Biochemist: The target is the Escherichia coli protein FimG homolog, or possibly one domain of it: MSLTDCPAETSAVTAIVTGSTDNTGYYKNEGTAENIQIELRDDQDATLKNGDSKTVIVDEITRNAQFPLKARAITVNGNASQGTIEALINVIYTWQ

The starting design is a 63-residue minibinder: DPDDPNDVDDEYEFNGGVPVAKDAKKKKGKKRRYRLILTETVERDKDGKIKIVKAKVTVEDLD

Backbone model:
């Protein structure tokens, strides 16, 4: 089915990711490991920073949409320590 | 990326994302809120690099 010829019915979800950040602009680690930040990426390795959004299409067969996320531990300023990583990421879906 | 000086040598991903509930398309403009809770343990390996040795993702429905 061509997108230009599809029926007017559209099923899409926009996801917005938010969370606490530190001065590097990446998500803050609330655990004990120092000098570590959390980077989120989508399934195409595009970085999703605080407030970024992505729109995904609802699968018409399963009636689901997937928003695959990857998380990386990074150390923007170096000198990462061992310890724990804890991050809380809010995801807000808006149905279109 | 293993050779990136800003990486801690490991990356993990969680699969599946947050699925949309059935009939979600019938509620245009509706919002649904989830919280992802990422917890990991990092240790220094024998080569002095920081490695993730335990990782967990929990999804919380906030609505």
């Amino acid at each position: 089915m061509s997108l230009t010829d599809c029926p007017a019915e559209t099923s899409a979800v926009t996801a917005i990711v938010t969370g606490s950040t530190d001065n590097t602009g990446y998500y803050k680690n609330e655990g004990t490991a120092e000098n570590i930040q959390i980077e989120l990426r989508d399934d195409q390795d595009a970085t999703l920073k605080n407030g970024d959004s992505k729109t995904v299409i609802v699968d018409e067969i399963t009636r689901n949409a997937q928003f695959p996320l990857k998380a990386r531990a990074i150390t923007v300023n170096g000198n990462a320590s061992q310890g724990t990583i804890e991050a809380l990421i809010n995801v807000i879906y808006t149905w279109q | 990326d293993p050779d990136d000086p800003n990486d801690v040598d490991d990356e993990y991903e969680f699969n599946g994302g947050v699925p949309v509930a059935k009939d979600a398309k019938k509620k245009k403009g509706k919002k649904r809120r989830y919280r992802l809770i990422l917890t990991e343990t990092v240790e220094r390996d024998k080569d002095g690099k920081i490695k993730i040795v335990k990782a967990k993702v929990t999804v919380e429905d906030l609505d």

How does it sit?

Structural biologist: Every structure here is predicted, and every outcome is computed from those structures rather than measured. The binder's first strand runs along target Leu69 to Thr75, while its second pairs backbone to backbone with target Gly83 to Trp95. Between them, a helix rests binder Val20 against target Val13, Ala65 and Trp95.

Biochemist: Binder Arg35, on the second strand, lies against target Leu88 and hydrogen-bonds to Asn90. How does binding shift, if at all, with Arg35Lys?

Structural biologist: It is predicted to shift downward, so the start remains the running best. The mutant has no reliable placement on the target. Since lysine keeps the charge, arginine's reach or hydrogen-bonding geometry may be what matters.

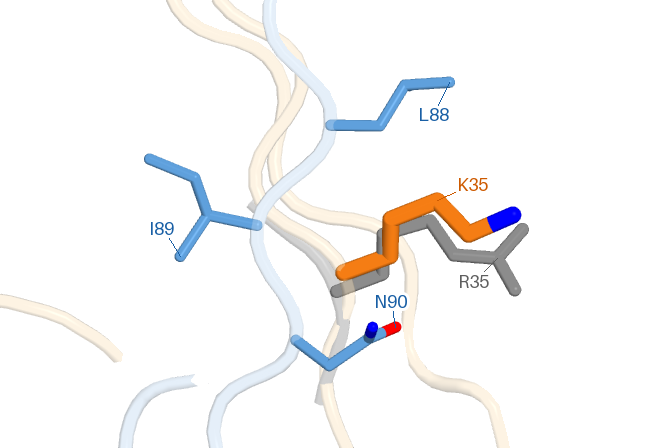
Arg35Lys beside target Leu88, Ile89 and Asn90, with the old side chain gray, the new one orange and target residues blue. These views use one predicted model apiece and draw its polar contacts as dashes; the text follows the consensus of the predictions, so the two can differ.

Biochemist: Binder Asn6, in a loop, grazes target Thr75 and Val76, and first-strand Tyr12 pairs with the backbone of target Ala71. Would Asn6Asp + Tyr12Arg bind less well than the running best?

Structural biologist: No, about as well in the prediction, and neither mutation is kept. Asp6 still brushes target Thr75, and Arg12 retains the backbone bond, which needs no particular side chain.

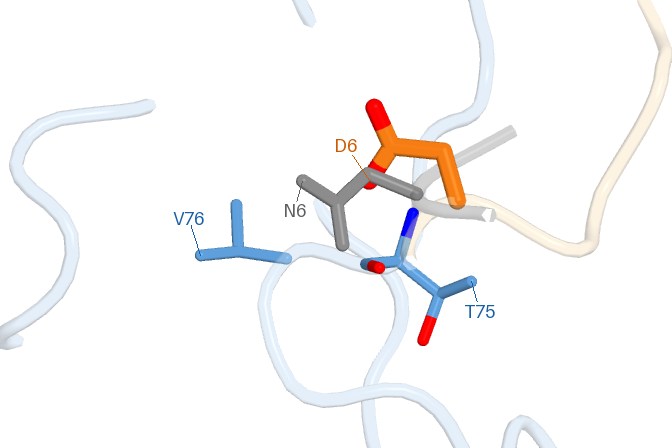
Asn6Asp near target Thr75 and Val76.

Biochemist: Lys25, in the binder's helix, has no consistent partner. Should I expect Lys25His to boost binding?

Structural biologist: No, expect no change, so Lys25 stays. The histidine hydrogen-bonds to target Arg63, but such a bond may do little more than replace one to water.

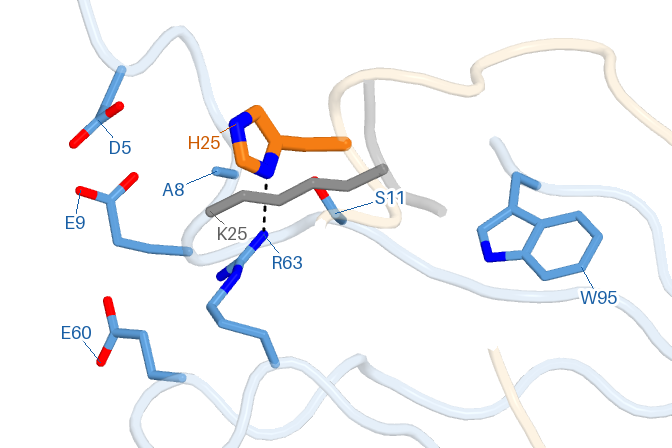
Lys25His with target residues including Glu60, Arg63 and Trp95.

Biochemist: Gly16, on the binder's first strand, only skims target Gln66. Weaker or stronger with Gly16Leu?

Structural biologist: Stronger, as modelled, and this becomes the running best. Leu16 pairs with the backbone of target Phe67 and nestles against Val91 and Tyr93. Binder Asn15 gains hydrogen bonds to target Gln66 and Phe67, and binder Val20 meets target Val58. Leucine probably steadies the strand while covering a hydrophobic patch that glycine cannot reach.

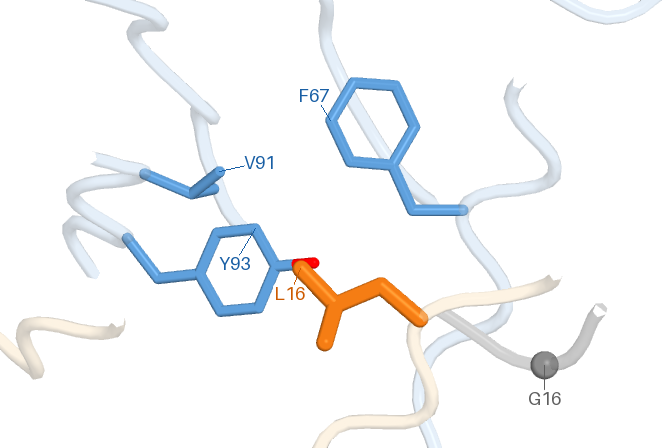
Gly16Leu beside target Phe67, Val91 and Tyr93, with the old binder laid onto the new pose.

Biochemist: Nearby, binder Val18 pairs with target Ala65 and touches Tyr93 and Trp95, while Ala21 in the helix grazes target Arg63. Does Val18Phe + Ala21Glu raise binding?

Structural biologist: It doesn't; predicted binding is flat, and the pair is dropped. Phe18 adds contacts with target Val13, Asn64 and Ala65, while Glu21 finds no lasting partner. The extra contacts bring no evident gain, though the two mutations could offset each other.

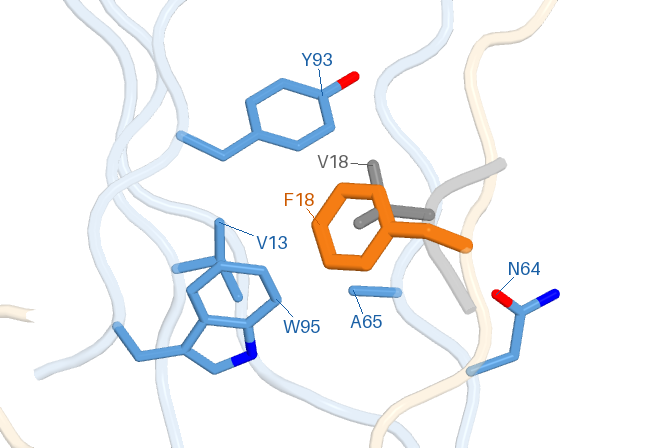
Val18Phe among target Val13, Asn64, Ala65, Tyr93 and Trp95.

Biochemist: Binder loop residue Asp7 forms a salt bridge with target Arg72. Can you tell me whether Asp7Phe shifts binding?

Structural biologist: Computed binding doesn't shift, so the running best stands. Phe7 makes no persistent contact, although packing appears elsewhere, including binder Val42 against target Ala33 and binder Ile52 against target Ala73. The salt bridge seems either dispensable or compensated for.

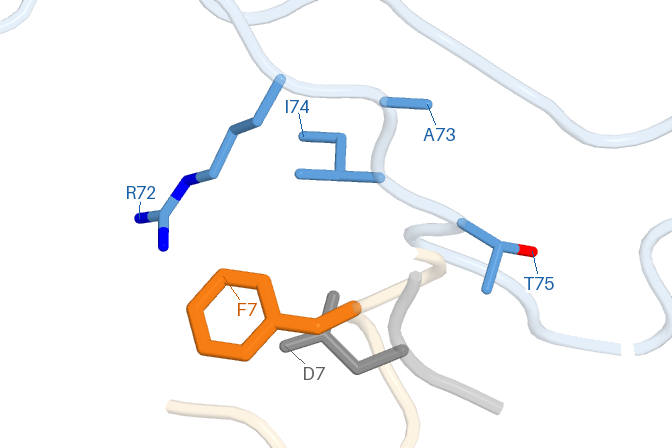
Asp7Phe beside target Arg72, Ala73, Ile74 and Thr75.

Biochemist: Binder Leu36, on the second strand, pairs with target Ile89 and leans on both Ile89 and Val91. Would the Leu36Ile mutant bind less well?

Structural biologist: No, it is expected to bind about as well, and leucine is retained. Isoleucine preserves the backbone bond and the contact with target Val91, but not the packing against Ile89. A similarly sized hydrophobic residue apparently suffices.

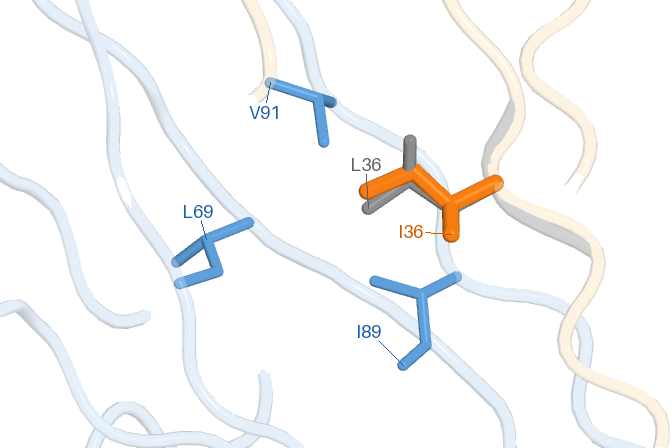
Leu36Ile with target Leu69, Ile89 and Val91.

Biochemist: Binder Leu16 bonds to the backbone of target Phe67 and covers Val91 and Tyr93. Should I expect a boost from Leu16Glu?

Structural biologist: No, expect a steep decline; Leu16 stays. The mutant's position is too uncertain to read contacts from, but burying a carboxylate against that hydrophobic patch would plausibly be costly.

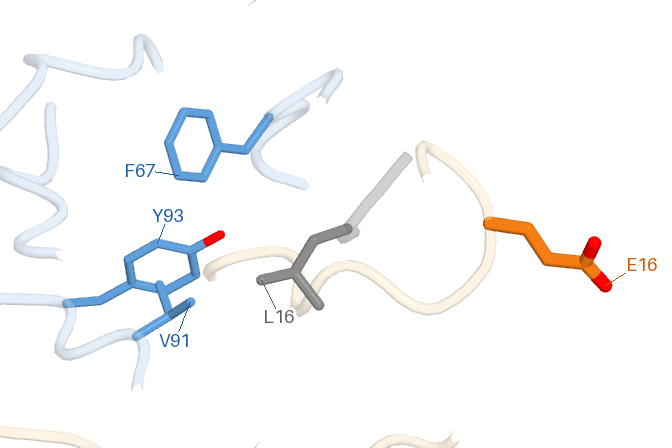
Leu16Glu near target Phe67, Val91 and Tyr93, with the mutant laid onto the earlier design's pose.

Biochemist: On the second strand, binder Arg44 hydrogen-bonds to the backbone of target Ala80, and its own backbone bonds to target Gln82. Is the binder weaker or stronger with Arg44Asp?

Structural biologist: Much weaker by prediction, so it is set aside. No dependable bound arrangement emerges. Aspartate is short and cannot donate a side-chain hydrogen bond to a backbone carbonyl, which may explain the loss, along with the reversed charge.

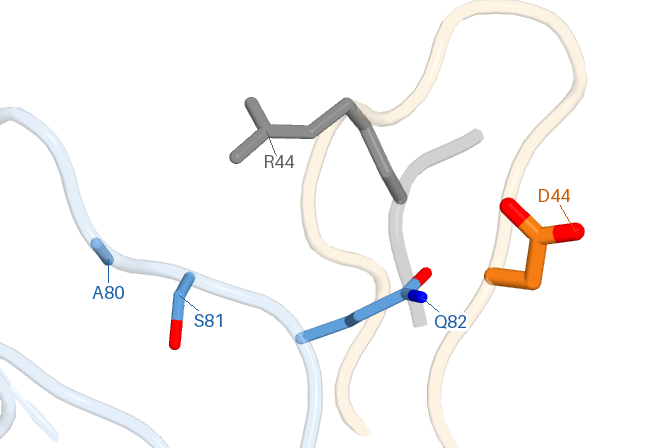
Arg44Asp beside target Ala80, Ser81 and Gln82.

Biochemist: Starting from that same arginine, with its bonds to target Ala80 and Gln82, say whether Arg44Trp raises binding.

Structural biologist: It doesn't; it lowers modelled binding, and Arg44 remains. Tryptophan lies against target Ser81 and Gln82, but both hydrogen bonds disappear. Together, the two substitutions suggest that this target loop prefers a long, flexible hydrogen-bond donor, with bulk only a partial substitute.

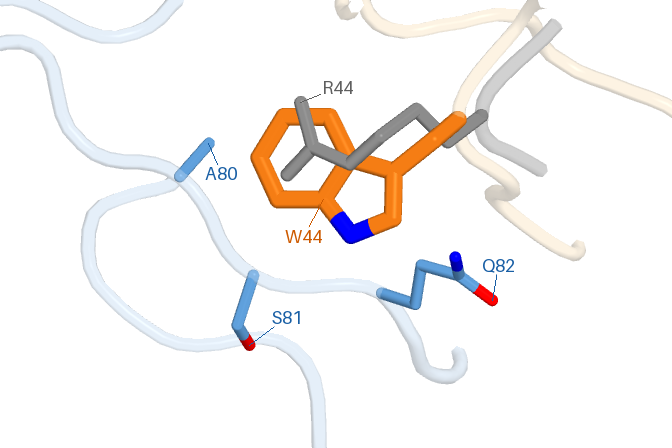
Arg44Trp beside target Ala80, Ser81 and Gln82.

Biochemist: Asp23 in the binder's helix has no regular contact, and Ile50 on its third strand rests on target Ala80, Ser81 and Gln82. How does binding shift, if at all, with Asp23Leu + Ile50Leu?

Structural biologist: It shifts upward in the prediction, and both are carried forward. Leu23 settles against target Tyr93 and Trp95, while Leu50 keeps isoleucine's partners. Binder Asn6 and Val8 gain backbone bonds to target Ala80 and Thr75, respectively, though binder Val18 and Gly29 lose contact with target Trp95. Covering aromatic surface with leucine is a plausible benefit, but neither mutation is tested alone.

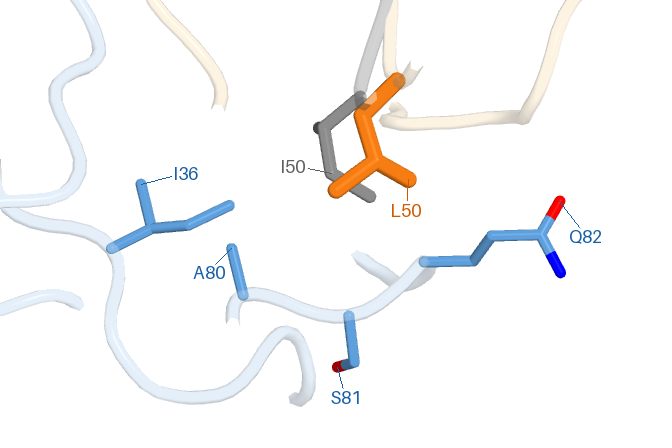
Ile50Leu with target Ile36, Ala80, Ser81 and Gln82.

Biochemist: Binder Leu38, on the second strand, both pairs with and rests against target Ala87. Would Leu38Arg bind less well than the running best?

Structural biologist: Yes, far less well, as computed, so leucine stays. Arg38 holds the backbone pairing and even hydrogen-bonds to the backbone of target Ala71. However, binder Leu36 loses target Val91, and binder Val42 loses target Ile36. A long, charged side chain probably disrupts this nonpolar seam more than a hydrogen bond can repay.

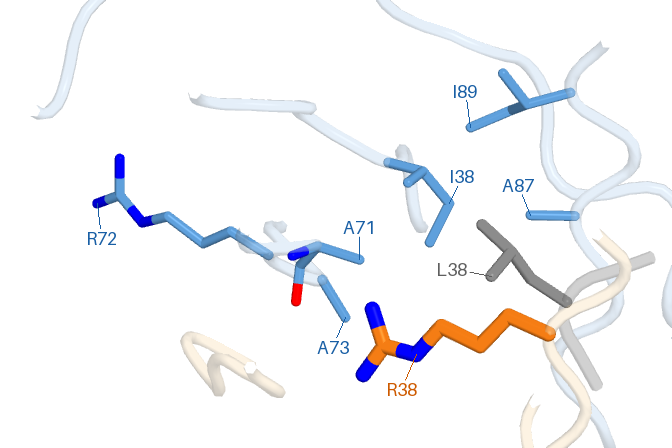
Leu38Arg among target residues including Ile38, Ala71, Ala87 and Ile89.

Biochemist: In the running best, binder Asp7 now only brushes target Thr75, Gly78 and Asn79. Should I expect Asp7Arg to boost binding?

Structural biologist: Yes, a boost is predicted, making this the running best. Arg7 hydrogen-bonds to the backbone of target Thr75 and lies along Thr75 and Gly78, while binder Asn6 gains a backbone bond to target Asn79. Arginine's advantage may be its combination of reach and hydrogen-bond donors, which neither aspartate nor phenylalanine offers.

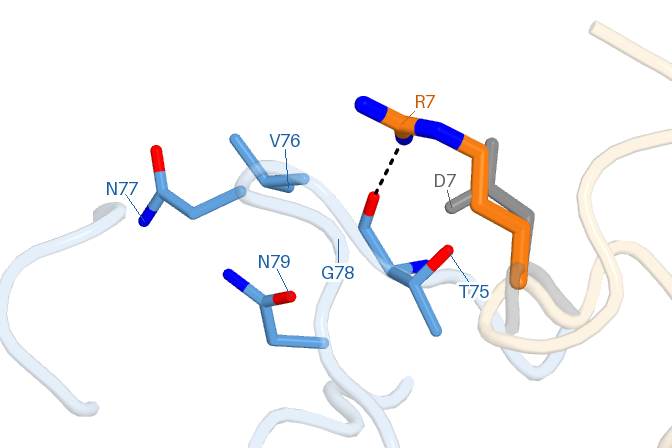
Asp7Arg alongside target Thr75 through Asn79.

Biochemist: Binder Arg7 thus engages target Thr75 and Gly78, and first-strand Asp10 pairs with target Ala73. Weaker or stronger with Arg7Leu + Asp10Glu?

Structural biologist: Weaker in the model, and neither is kept. Leu7 touches target Arg72 instead, Glu10 has no stable contact, and binder Asn6 and Val8 lose backbone pairing with the target. This end of the binder appears to loosen, but either mutation could be responsible.

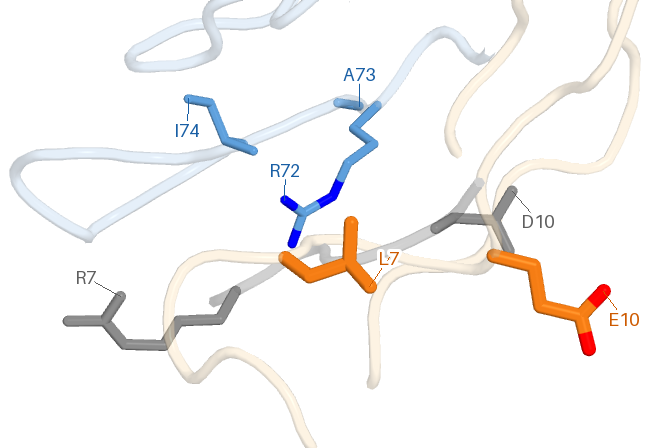
Arg7Leu + Asp10Glu near target Arg72, Ala73 and Ile74, with the old binder laid onto the new pose.

Biochemist: Binder Leu36 still sits against target Ile89 and Val91. Does Leu36Asn raise binding?

Structural biologist: No, it lowers predicted binding, so Leu36 stays. Asparagine keeps the backbone bond to target Ile89 but loses the side-chain packing, and contacts along the binder's first strand rearrange. Since isoleucine is tolerated, hydrophobic character seems to be what is missing.

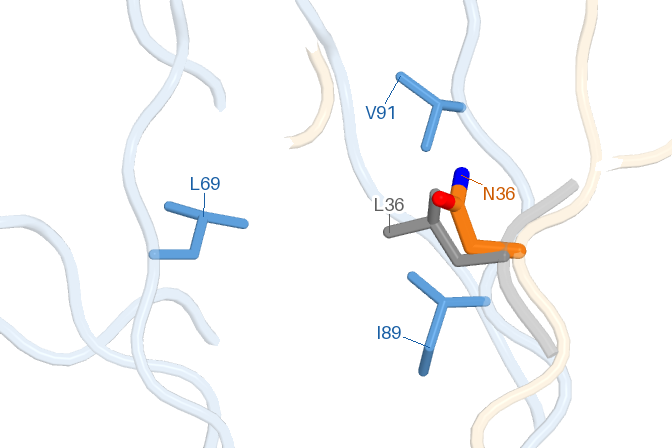
Leu36Asn with target Leu69, Ile89 and Val91.

Biochemist: Binder Val8, on the first strand, touches target Ala73 and bonds through its backbone to target Thr75. Which way, if any, does Val8Ala shift binding?

Structural biologist: Sharply downward, the prediction says, and valine is kept. Alanine makes only glancing contact, the bonds to target Thr75 are gone, and binder Asp9 and Glu11 lose salt bridges to target Arg72 and Arg41, respectively. Valine's branched side chain probably both fills space and favors the extended strand that aligns those neighbors.

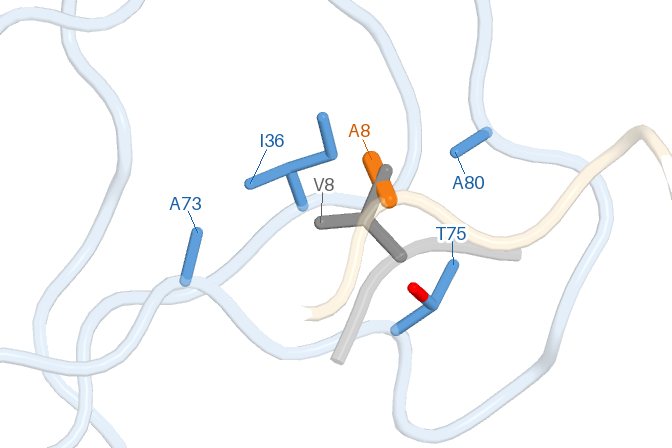
Val8Ala among target Ile36, Ala73, Thr75 and Ala80.

Biochemist: On the second strand, binder Arg33 lies against target Ile92, and binder Glu40 pairs with and touches target Ile85. Would Arg33Leu + Glu40Val bind less well?

Structural biologist: Yes, it is predicted to bind much less well, and the pair is discarded. Both new residues keep the old partners, so the local contacts don't explain it. Farther away, binder Leu16 leaves target Val91 and Tyr93, and binder Glu11 loses its salt bridge to target Arg41. The effect may be indirect, and it can't be assigned to either mutation.

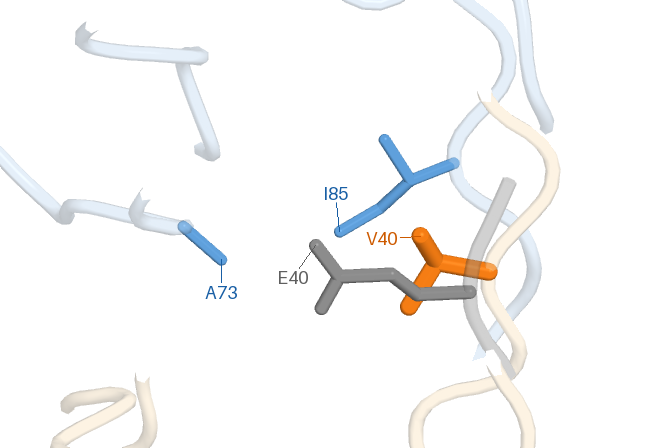
Glu40Val beside target Ala73 and Ile85.

Biochemist: Binder Tyr12 now rests on target Ala71 as well as pairing with it, and binder Leu36 contacts target Ile89 and Val91. Should I expect a boost from Tyr12Trp + Leu36Phe?

Structural biologist: No, expect a decline, which leaves the running best unchanged. Trp12 keeps tyrosine's contacts. Phe36 retains its backbone bond and touches target Val91, but no longer packs against Ile89, and binder Glu11 again loses its salt bridge. The larger rings may nudge the strands out of place, though their effects can't be separated.

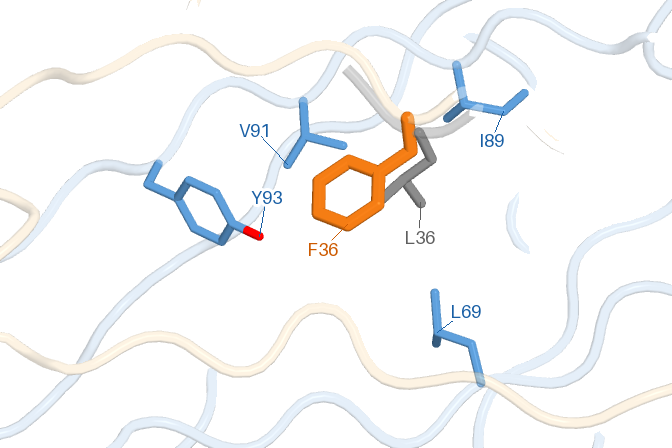
Leu36Phe among target Leu69, Ile89, Val91 and Tyr93.

Biochemist: Which design comes out best overall?

Structural biologist: The one carrying Asp7Arg + Gly16Leu + Asp23Leu + Ile50Leu. Its predicted binding is far better than the start's, and its interface is modelled with confidence. Its sequence is: DPDDPNRVDDEYEFNLGVPVAKLAKKKKGKKRRYRLILTETVERDKDGKLKIVKAKVTVEDLD

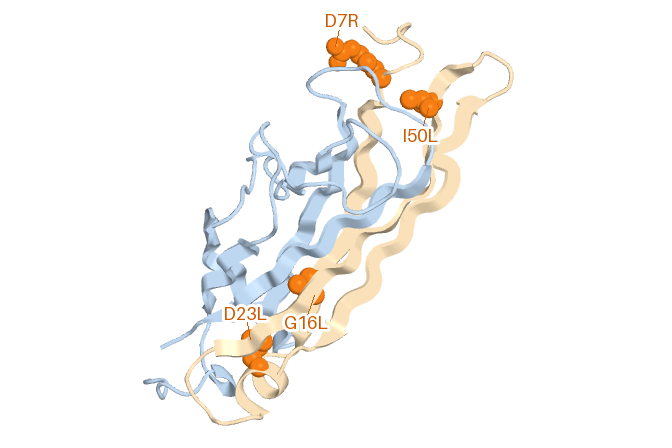
The whole final complex, with the target pale blue, the binder pale orange and the side chains that differ from the start as orange spheres.

Biochemist: So what does this target want from a binder?

Structural biologist: The predictions favor two strands paired with the target's backbone and supported by well-fitted hydrophobic side chains. On the binder, that means valine at 8, leucine at 16 against target Val91 and Tyr93, leucine or isoleucine at 36, and leucine at 38. Leucines at 23 and 50 are favored as a pair. Arginine is preferred at binder positions 7 and 44, near the target loop from Val76 to Gln82, and at 35, opposite target Asn90, where even lysine falls short.

They disfavor charge at binder positions 16 and 38, a polar residue at 36, a smaller one at 8, and aspartate or tryptophan at 44. Making 33 and 40 hydrophobic together, or enlarging 12 and 36 together, also fares poorly. An added contact is not enough by itself: in these models, each gain comes with new side-chain packing and more backbone pairing together.